Designing a nanobody against the chaperone NapD

Our target is NapD, a small chaperone from Gammaproteobacteria that assists in the maturation of periplasmic nitrate reductase.

Target sequence: MSIAGVLVHTRPERIDAVRTQLTQLPGVEIHAVTPEGKLVVTVEEDDERMTGETVMHMYDIDGVLSAAMIYHHFENDAAEQEASL

The binder is a nanobody of 125 residues. Numbering runs sequentially along each chain and follows no antibody scheme.

Starting design: EVQLLESGGGLVQPGGSLRLSCAASGRTSSLNAVGWFRQAPGKGREFVATILVRVPFTYYGDSVKGRFTISRDNSKNTAYLQMNSLRAEDTAVYYCAALVKPDVYIDDQEDYDYWGQGTQVTVSS

Predicted starting complex, target first:
């Protein structure tokens, strides 16, 4: 289990369109929206690779200026997920 | 259901500091964010600050940026608002508020699901 927090910055006029596209991505939940176009999201997937692929797709969304991982955690399937990964 | 209880309000001189607390109880596992709004006499309610529960993210109203700091203690389900460099215009009833629903504007009071009773902050010489 991998959880990443991502700060997505988008053009303010694109907020609604970006919100819609983000919710179509696997494991994505929007937690907060700010008026200047920051969207705070989490990506929860089975492993880090899937999480990373989802975050990279965020850059492909028209109107996204940046997408930065601000939090990354994997936990408790930890006996199955090694820290060296 | 979530209950919110504010504390820490009081009388303080201009330039002083105060720390507000908001203790959450009940079904707190559903919370997405905890924040503060304030209402001065004869004015509408104003967004002050919010902290998200699941992601390390804080957001501040323009009038308090650089002077106020919001934080949270997960083990106590308590949010704190550290108010520094207080001014007369900071005088208001401060309300703790909590968001459950995701994908909302975090400065929009109409989206907040639970509210405390308010605590008075008075900045006067």
């Amino acid at each position: 289990m991998s959880i990443a927090g991502v700060l997505v910055h988008t053009r303010p006029e694109r907020i609604d369109a970006v919100r819609t596209q983000l919710t179509q991505l696997p494991g994505v939940e929007i937690h907060a929206v700010t008026p200047e176009g920051k969207l705070v999201v989490t990506v929860e997937e089975d492993d880090e690779r899937m999480t990373g692929e989802t975050v990279m797709h965020m850059y492909d969304i028209d109107g996204v200026l940046s997408a930065a991982m601000i939090y990354h955690h994997f936990e408790n399937d930890a006996a199955e997920q090694e820290a060296s990964l | 259901e979530v209950q919110l209880l504010e504390s820490g309000g009081g009388l303080v001189q201009p330039g002083g500091s105060l720390r507000l607390s908001c203790a959450a109880s009940g079904r707190t596992s559903s919370l997405n964010a905890v924040g503060w709004f304030r209402q001065a006499p004869g004015k509408g309610r104003e967004f002050v600050a919010t902290i998200l529960v699941r992601v390390p993210f804080t957001y501040y109203g323009d009038s308090v940026k650089g002077r106020f700091t919001i934080s949270r203690d997960n083990s106590k389900n308590t949010a704190y608002l550290q108010m520094n460099s207080l001014r007369a215009e900071d005088t208001a009833v401060y309300y703790c508020a909590a968001l459950v629903k995701p994908d909302v504007y975090i400065d929009d009071q109409e989206d907040y699901d639970y509210w405390g009773q308010g605590t008075q902050v008075t900045v006067s010489s």

The site on NapD centres on a strand running from Glu29 to Thr34. Around it lie neighbouring strands carrying Leu7, Val40, Thr42, Ile70 and Tyr71, a helix carrying Ile15 and Arg19, and a loop with Pro35 and Glu36. In the starting design, the nanobody's CDR3 makes backbone hydrogen bonds to the central strand, CDR2 covers the adjoining sheet, and CDR1 touches the target's His31.

No affinity has been measured here: every structure and outcome is a prediction. Each step makes one or two swaps in the best design so far, which we call the reference.

Step 1. Changing Leu52 to Tyr and Phe57 to Ile, both in CDR2, is predicted to reduce affinity sharply against the starting reference. Before the swaps, Leu52 rests on the target's Ala32 and Val40, and Phe57 covers its Leu7, Thr34 and Val40. Afterwards, the binder cannot be placed reliably, so we have no new contacts to read. A bulkier residue at 52 and a smaller one at 57 may spoil the fit to this largely nonpolar patch, but we cannot separate their effects. We keep neither.

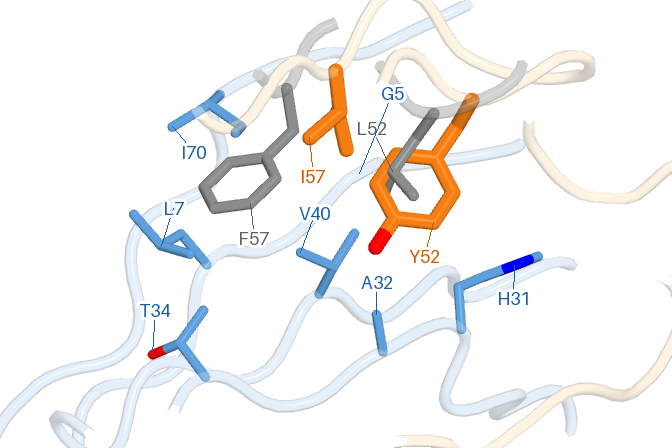
Leu52 to Tyr and Phe57 to Ile near the target's Leu7, Ala32, Thr34 and Val40, with old side chains gray, new ones orange and target residues blue. Only one of the repeated predictions is pictured each time, with dashes for its possible hydrogen bonds; a bond that most other predictions lack is treated as absent in the text.

Step 2. With Val55 to Leu in CDR2, the modelled interaction benefits greatly. Valine touches the target's Val40 and Ile70. Leucine, one carbon longer, keeps Val40 and trades Ile70 for His31, Thr42 and Tyr71. Its reach seems to let it fill the space among these residues, which would outweigh the loss of one hydrogen bond between the binder's Asn32 and the target's His31. The Leu55 design becomes the reference.

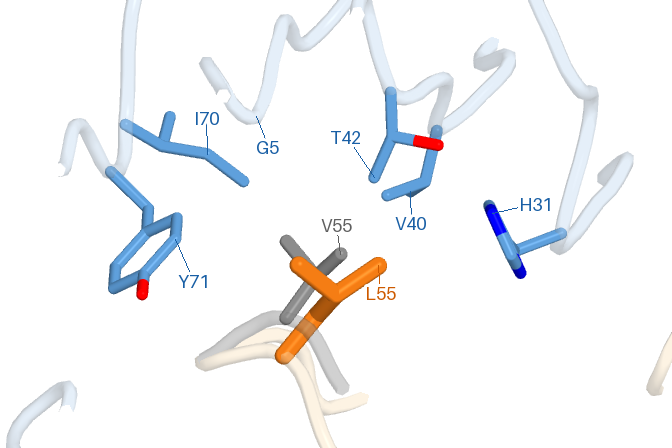
Val55 to Leu among the target's His31, Val40, Thr42, Ile70 and Tyr71.

Step 3. Swapped into CDR3 of the reference, Pro102 to Lys and Ile106 to Val together boost predicted binding. Proline only grazes the target's Ile30, whereas lysine forms a salt bridge with Glu29 and lies against His31. At 106, valine keeps the contact with the target's Ala32 and the backbone hydrogen bond to Val33, but gives up Thr34. The new charge pair is the natural explanation, though this step alone cannot establish that. Both swaps enter the reference.

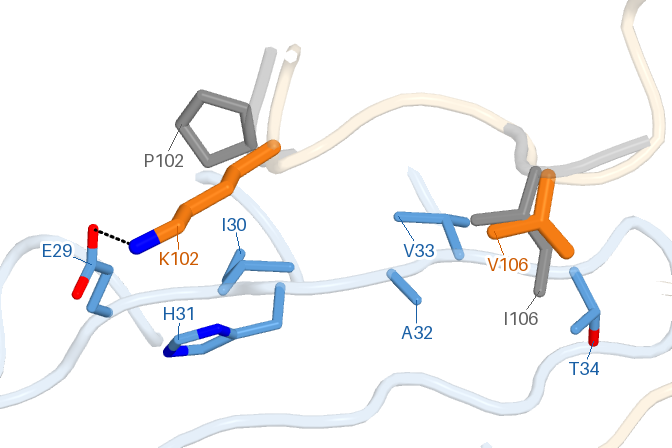
Pro102 to Lys and Ile106 to Val along the target's strand from Glu29 to Thr34.

Step 4. Changing Val106 to Ile is predicted to preserve the affinity of the reference. Isoleucine regains the target's Thr34 while holding on to Ala32 and the backbone bond to Val33, so the extra contact appears to count for little. Because this swap undoes half of step 3 at no apparent cost, we can credit that gain to Lys102. Val106 stays.

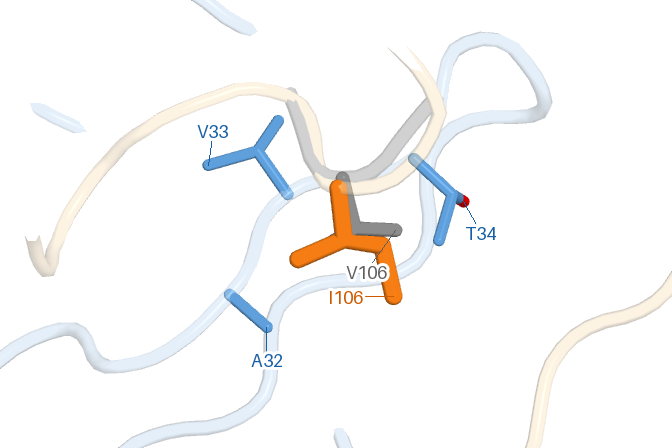
Val106 to Ile beside the target's Ala32, Val33 and Thr34.

Step 5. The computed interaction suffers badly when CDR3 takes Tyr105 to Asp. In the reference, the tyrosine spreads across the target's Ile15, Val33, Thr34 and Pro35. Aspartate leaves all of them and forms a salt bridge with Arg19. An exposed charge pair probably cannot repay the loss of so much buried, mostly nonpolar surface. We keep Tyr105.

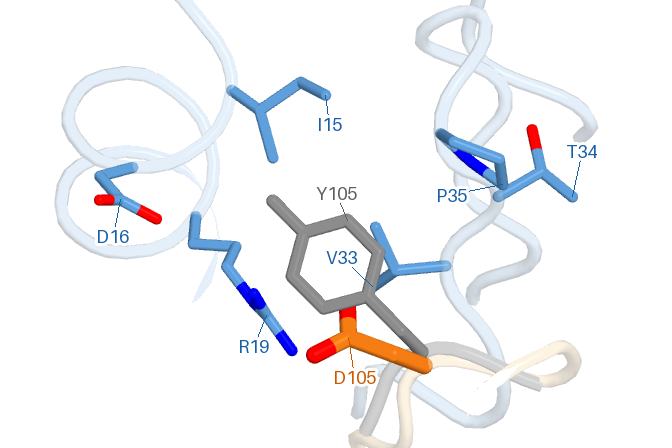
Tyr105 to Asp near the target's Ile15, Arg19, Val33, Thr34 and Pro35.

Step 6. Introduced together in CDR2, Leu55 to Tyr and Tyr59 to Ser impair predicted binding. In the current reference, Leu55 meets the target's His31, Thr42 and Tyr71; the larger tyrosine keeps the first two and loses Tyr71. At 59, the original ring lies across the target's Thr34, Pro35 and Glu36, while serine just brushes Thr34. Either loss could be responsible, and the reference is unchanged.

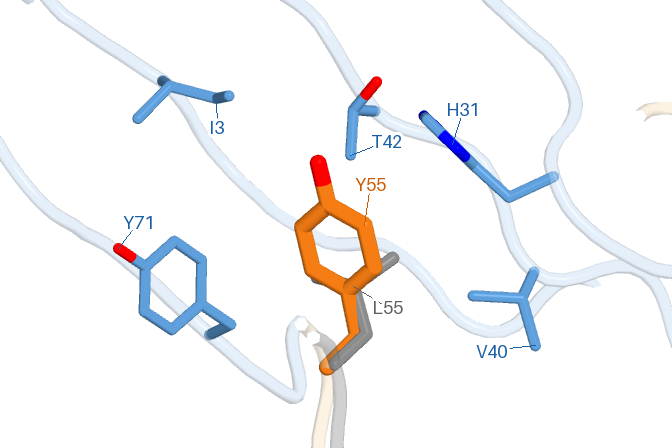
Leu55 to Tyr beside the target's His31, Val40, Thr42 and Tyr71.

Step 7. On its own, Tyr59 to Asn is expected to leave affinity about level with the reference. Asparagine holds the target's Thr34 but lets go of Pro35 and Glu36, and the binder's Pro56 picks up Tyr71. The ring's contact with the target's loop therefore looks dispensable. That casts suspicion on Tyr55 in step 6, although serine and asparagine need not behave alike. With no gain, we retain Tyr59.

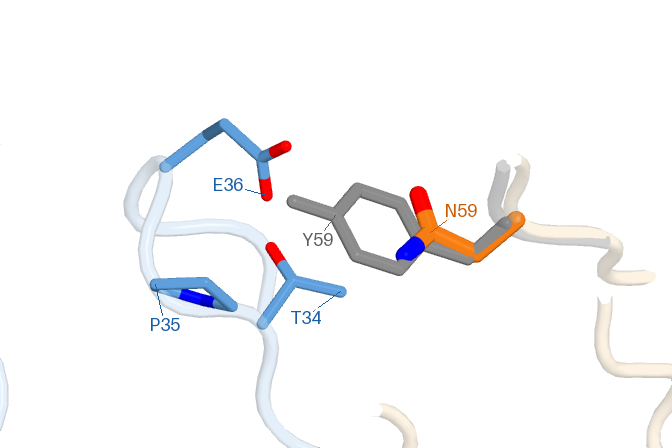
Tyr59 to Asn beside the target's Thr34, Pro35 and Glu36.

Step 8. The modelled interaction is essentially unaffected by Asp107 to Ser in CDR3. Aspartate leans on the target's Pro35 without forming a salt bridge, and serine hardly reaches that proline. We infer that neither the charge nor the contact matters much at this edge of the site. Asp107 remains.

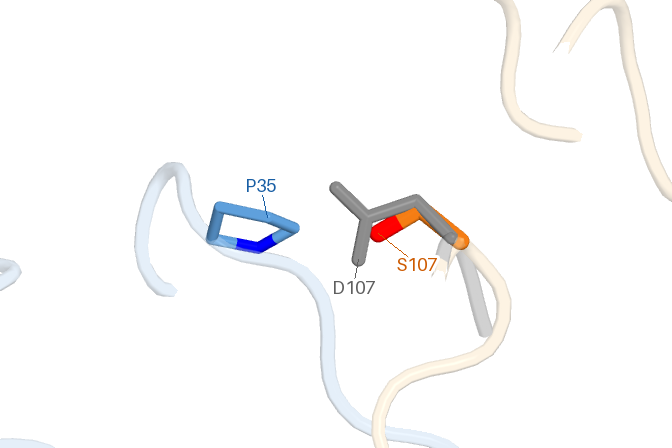
Asp107 to Ser next to the target's Pro35.

Step 9. Swapped into the reference, Leu52 to Asp severely impairs predicted binding. The leucine's contacts with the target's Ala32 and Val40 disappear, leaving aspartate with only a glancing touch on His31. The binder's Phe57 also loses the target's Thr34, and small gains elsewhere do not compensate. A carboxylate is costly to strip of water, and this nonpolar patch likely offers it nothing in return. We keep Leu52.

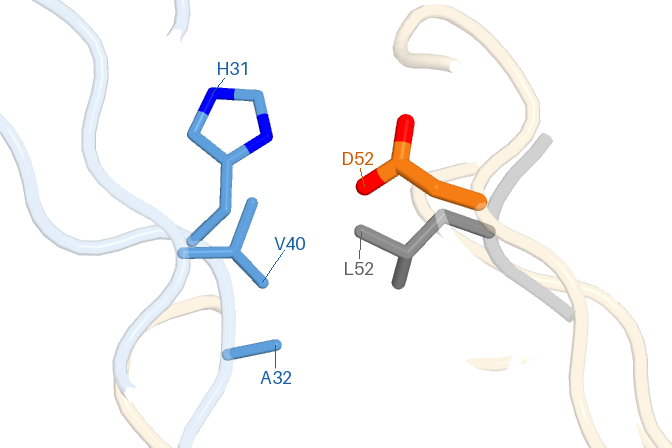
Leu52 to Asp near the target's His31, Ala32 and Val40.

Step 10. Combining Leu55 to Gln with Val106 to Phe is predicted to reduce affinity far below that of the reference. The contacts do little to explain this. Glutamine meets the same His31, Thr42 and Tyr71 on the target, and phenylalanine keeps Ala32 and the backbone bond to Val33. One clue is that the binder's Leu52 loses Ala32, perhaps crowded by the new ring, but neither swap is isolated. Both are dropped.

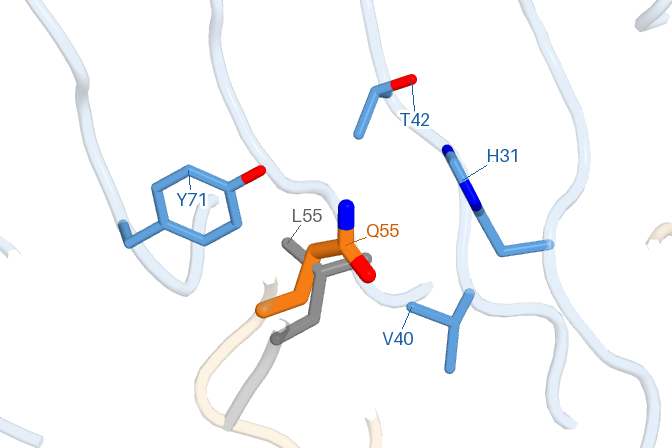
Leu55 to Gln among the target's His31, Val40, Thr42 and Tyr71.

Step 11. With Leu55 to Ser and, in CDR3, Val104 to Tyr, the computed interaction suffers heavily. Serine gives up the target's His31, Thr42 and Tyr71 for faint contact with Val40 and Ile70. Tyr104 keeps valine's backbone bond to the target's Val33, adds another to His31, and presses against His31 and Ala32. Meanwhile, the binder's Asn32 and Asp103 lose hydrogen bonds to the target's His31 and Arg19, respectively. A gap at 55 or a loop displaced by the ring at 104 could each account for the result. The reference stands.

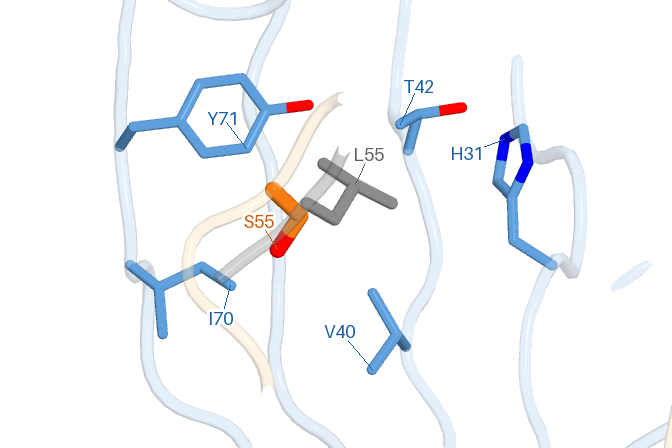
Leu55 to Ser near the target's His31, Val40, Thr42, Ile70 and Tyr71.

Step 12. Placed in CDR3 of the reference, Asp103 to Phe greatly weakens predicted binding. The aspartate residue makes a salt bridge and a hydrogen bond with the target's Arg19, and both touches Ile30 and pairs with its backbone. Phenylalanine retains only the nonpolar contact with Ile30. This polar network seems to anchor the loop at the edge of the sheet, a job that bulk cannot take over. We keep Asp103.

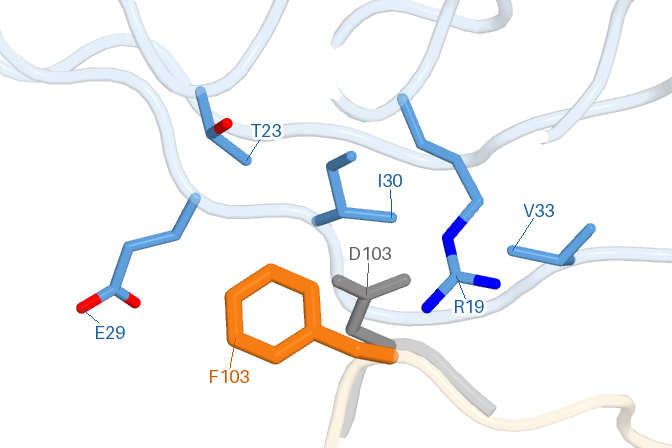
Asp103 to Phe near the target's Arg19, Glu29, Ile30 and Val33.

Step 13. Pairing Asn32 to Tyr in CDR1 with Lys102 to Thr in CDR3 is predicted to lower affinity relative to the reference. Asparagine's hydrogen bond to the backbone of the target's His31 gives way to a slight touch from tyrosine. Threonine still meets His31 but has no charge to offer Glu29. Losing that salt bridge fits what we learned in steps 3 and 4, though Tyr32 may contribute too. Neither swap is kept.

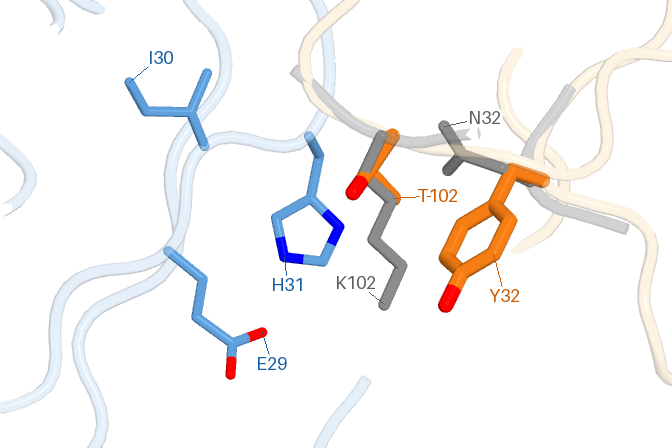
Asn32 to Tyr and Lys102 to Thr beside the target's Glu29, Ile30 and His31.

Step 14. The modelled interaction suffers with Tyr105 to Glu. Glutamate keeps the target's Val33 but loses Ile15, Thr34 and Pro35. The drop is milder than with aspartate, possibly because the longer chain preserves a little nonpolar contact. Both acids suggest that this surface prefers a broad ring, and Tyr105 stays.

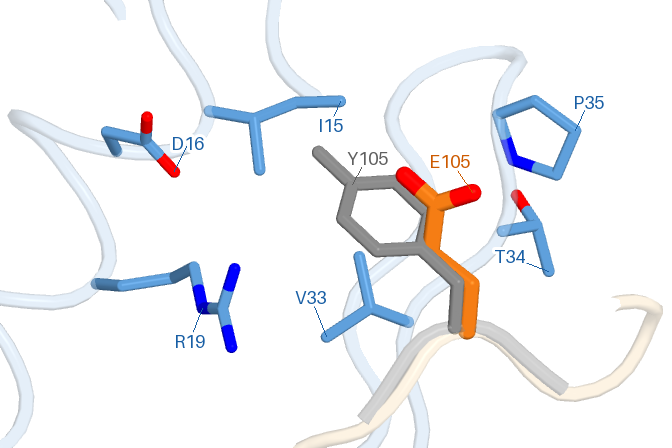
Tyr105 to Glu near the target's Ile15, Arg19, Val33, Thr34 and Pro35.

Step 15. Swapped in alone, Asn32 to Thr does not appreciably alter predicted binding. Threonine loses the hydrogen bond to the target's His31 backbone and scarcely touches that residue, while the binder's Asp103 gains a backbone bond to it. The CDR1 bond thus seems expendable. This points further toward the loss of Lys102 in step 13, although a bulky Tyr32 is never tested alone. The reference keeps Asn32.

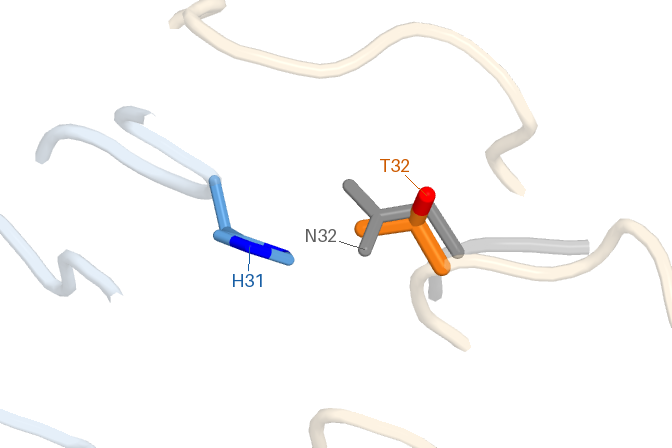
Asn32 to Thr beside the target's His31.

Step 16. Compared with the reference, Leu55 to Asp is predicted to preserve affinity. Aspartate loses the target's Thr42, but touches His31, Val40 and Tyr71 and forms hydrogen bonds with His31 and Tyr71. It has roughly leucine's length and branching, and here, unlike at position 52, its carboxylate finds polar partners. Shape and reach may therefore matter more at 55 than hydrophobicity. With no clear gain, Leu55 stays.

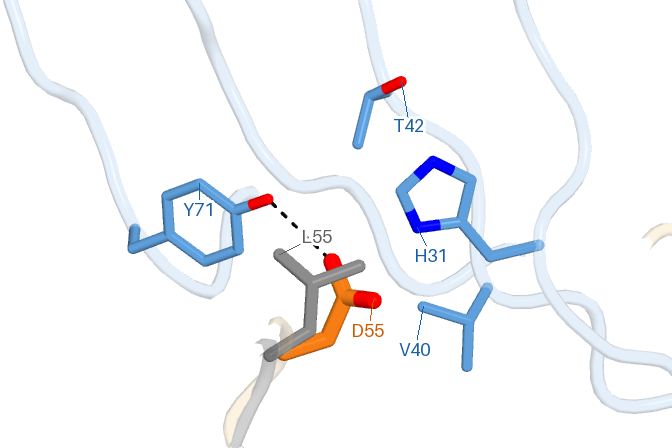
Leu55 to Asp among the target's His31, Val40, Thr42 and Tyr71.

Step 17. With Phe57 to Ser and Val104 to Phe, the computed interaction suffers severely. In the reference, Phe57 covers the target's Leu7, Thr34, Lys38 and Val40, and Val104 pairs with the backbone of Val33. The variant yields no trustworthy arrangement of the complex, so its contacts are unknown. Removing the ring at 57 and adding one at 104 each echo an earlier unfavorable pair, but neither is tested alone. We keep neither.

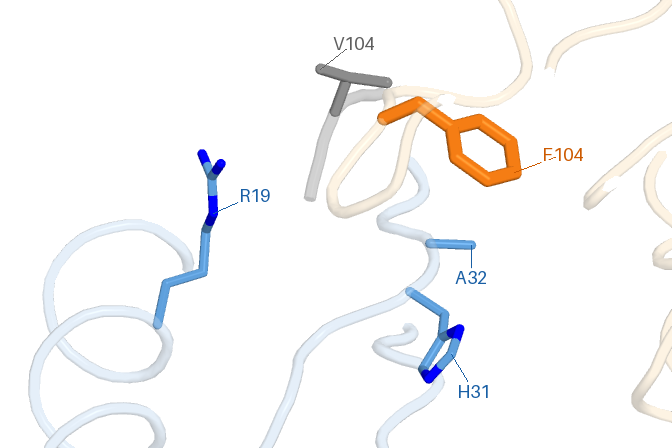
Val104 to Phe near the target's Arg19, His31 and Ala32.

The best design overall is the reference from step 3, carrying Val55 to Leu, Pro102 to Lys and Ile106 to Val. It is predicted to bind far better than the starting design, and its interface is modelled with confidence.

Final design: EVQLLESGGGLVQPGGSLRLSCAASGRTSSLNAVGWFRQAPGKGREFVATILVRLPFTYYGDSVKGRFTISRDNSKNTAYLQMNSLRAEDTAVYYCAALVKKDVYVDDQEDYDYWGQGTQVTVSS

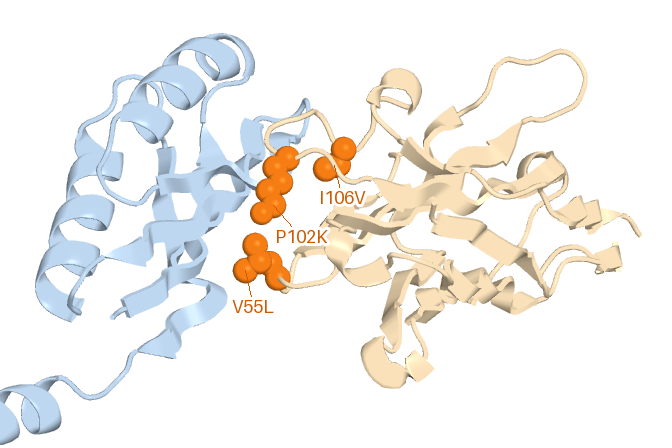
The whole final complex, with the target pale blue, the binder pale orange and the side chains that differ from the start shown as orange spheres.

So what does NapD want from a binder? The predictions favor a CDR3 that pairs with the backbone of the target's central strand, with a positive charge at 102 for the target's Glu29 and an aspartate at 103 for its Arg19. They favor a broad ring at 105, over the target's Ile15, Val33, Thr34 and Pro35, and either valine or isoleucine at 106.

In CDR2, they favor a nonpolar leucine at 52, against the target's Ala32 and Val40, and a leucine-shaped side chain at 55 that reaches its His31 and Tyr71; aspartate serves about as well there. Phe57 is worth keeping, although the evidence comes only from paired swaps. Binder positions 32, 59 and 107 each tolerate a small polar replacement.

The predictions argue against acids at 52 or 105 and against trading the charge at 103 for a ring. More tentatively, since these swaps only come in pairs, they discourage aromatic residues at 52, 104 and 106, and tyrosine, glutamine or serine at 55.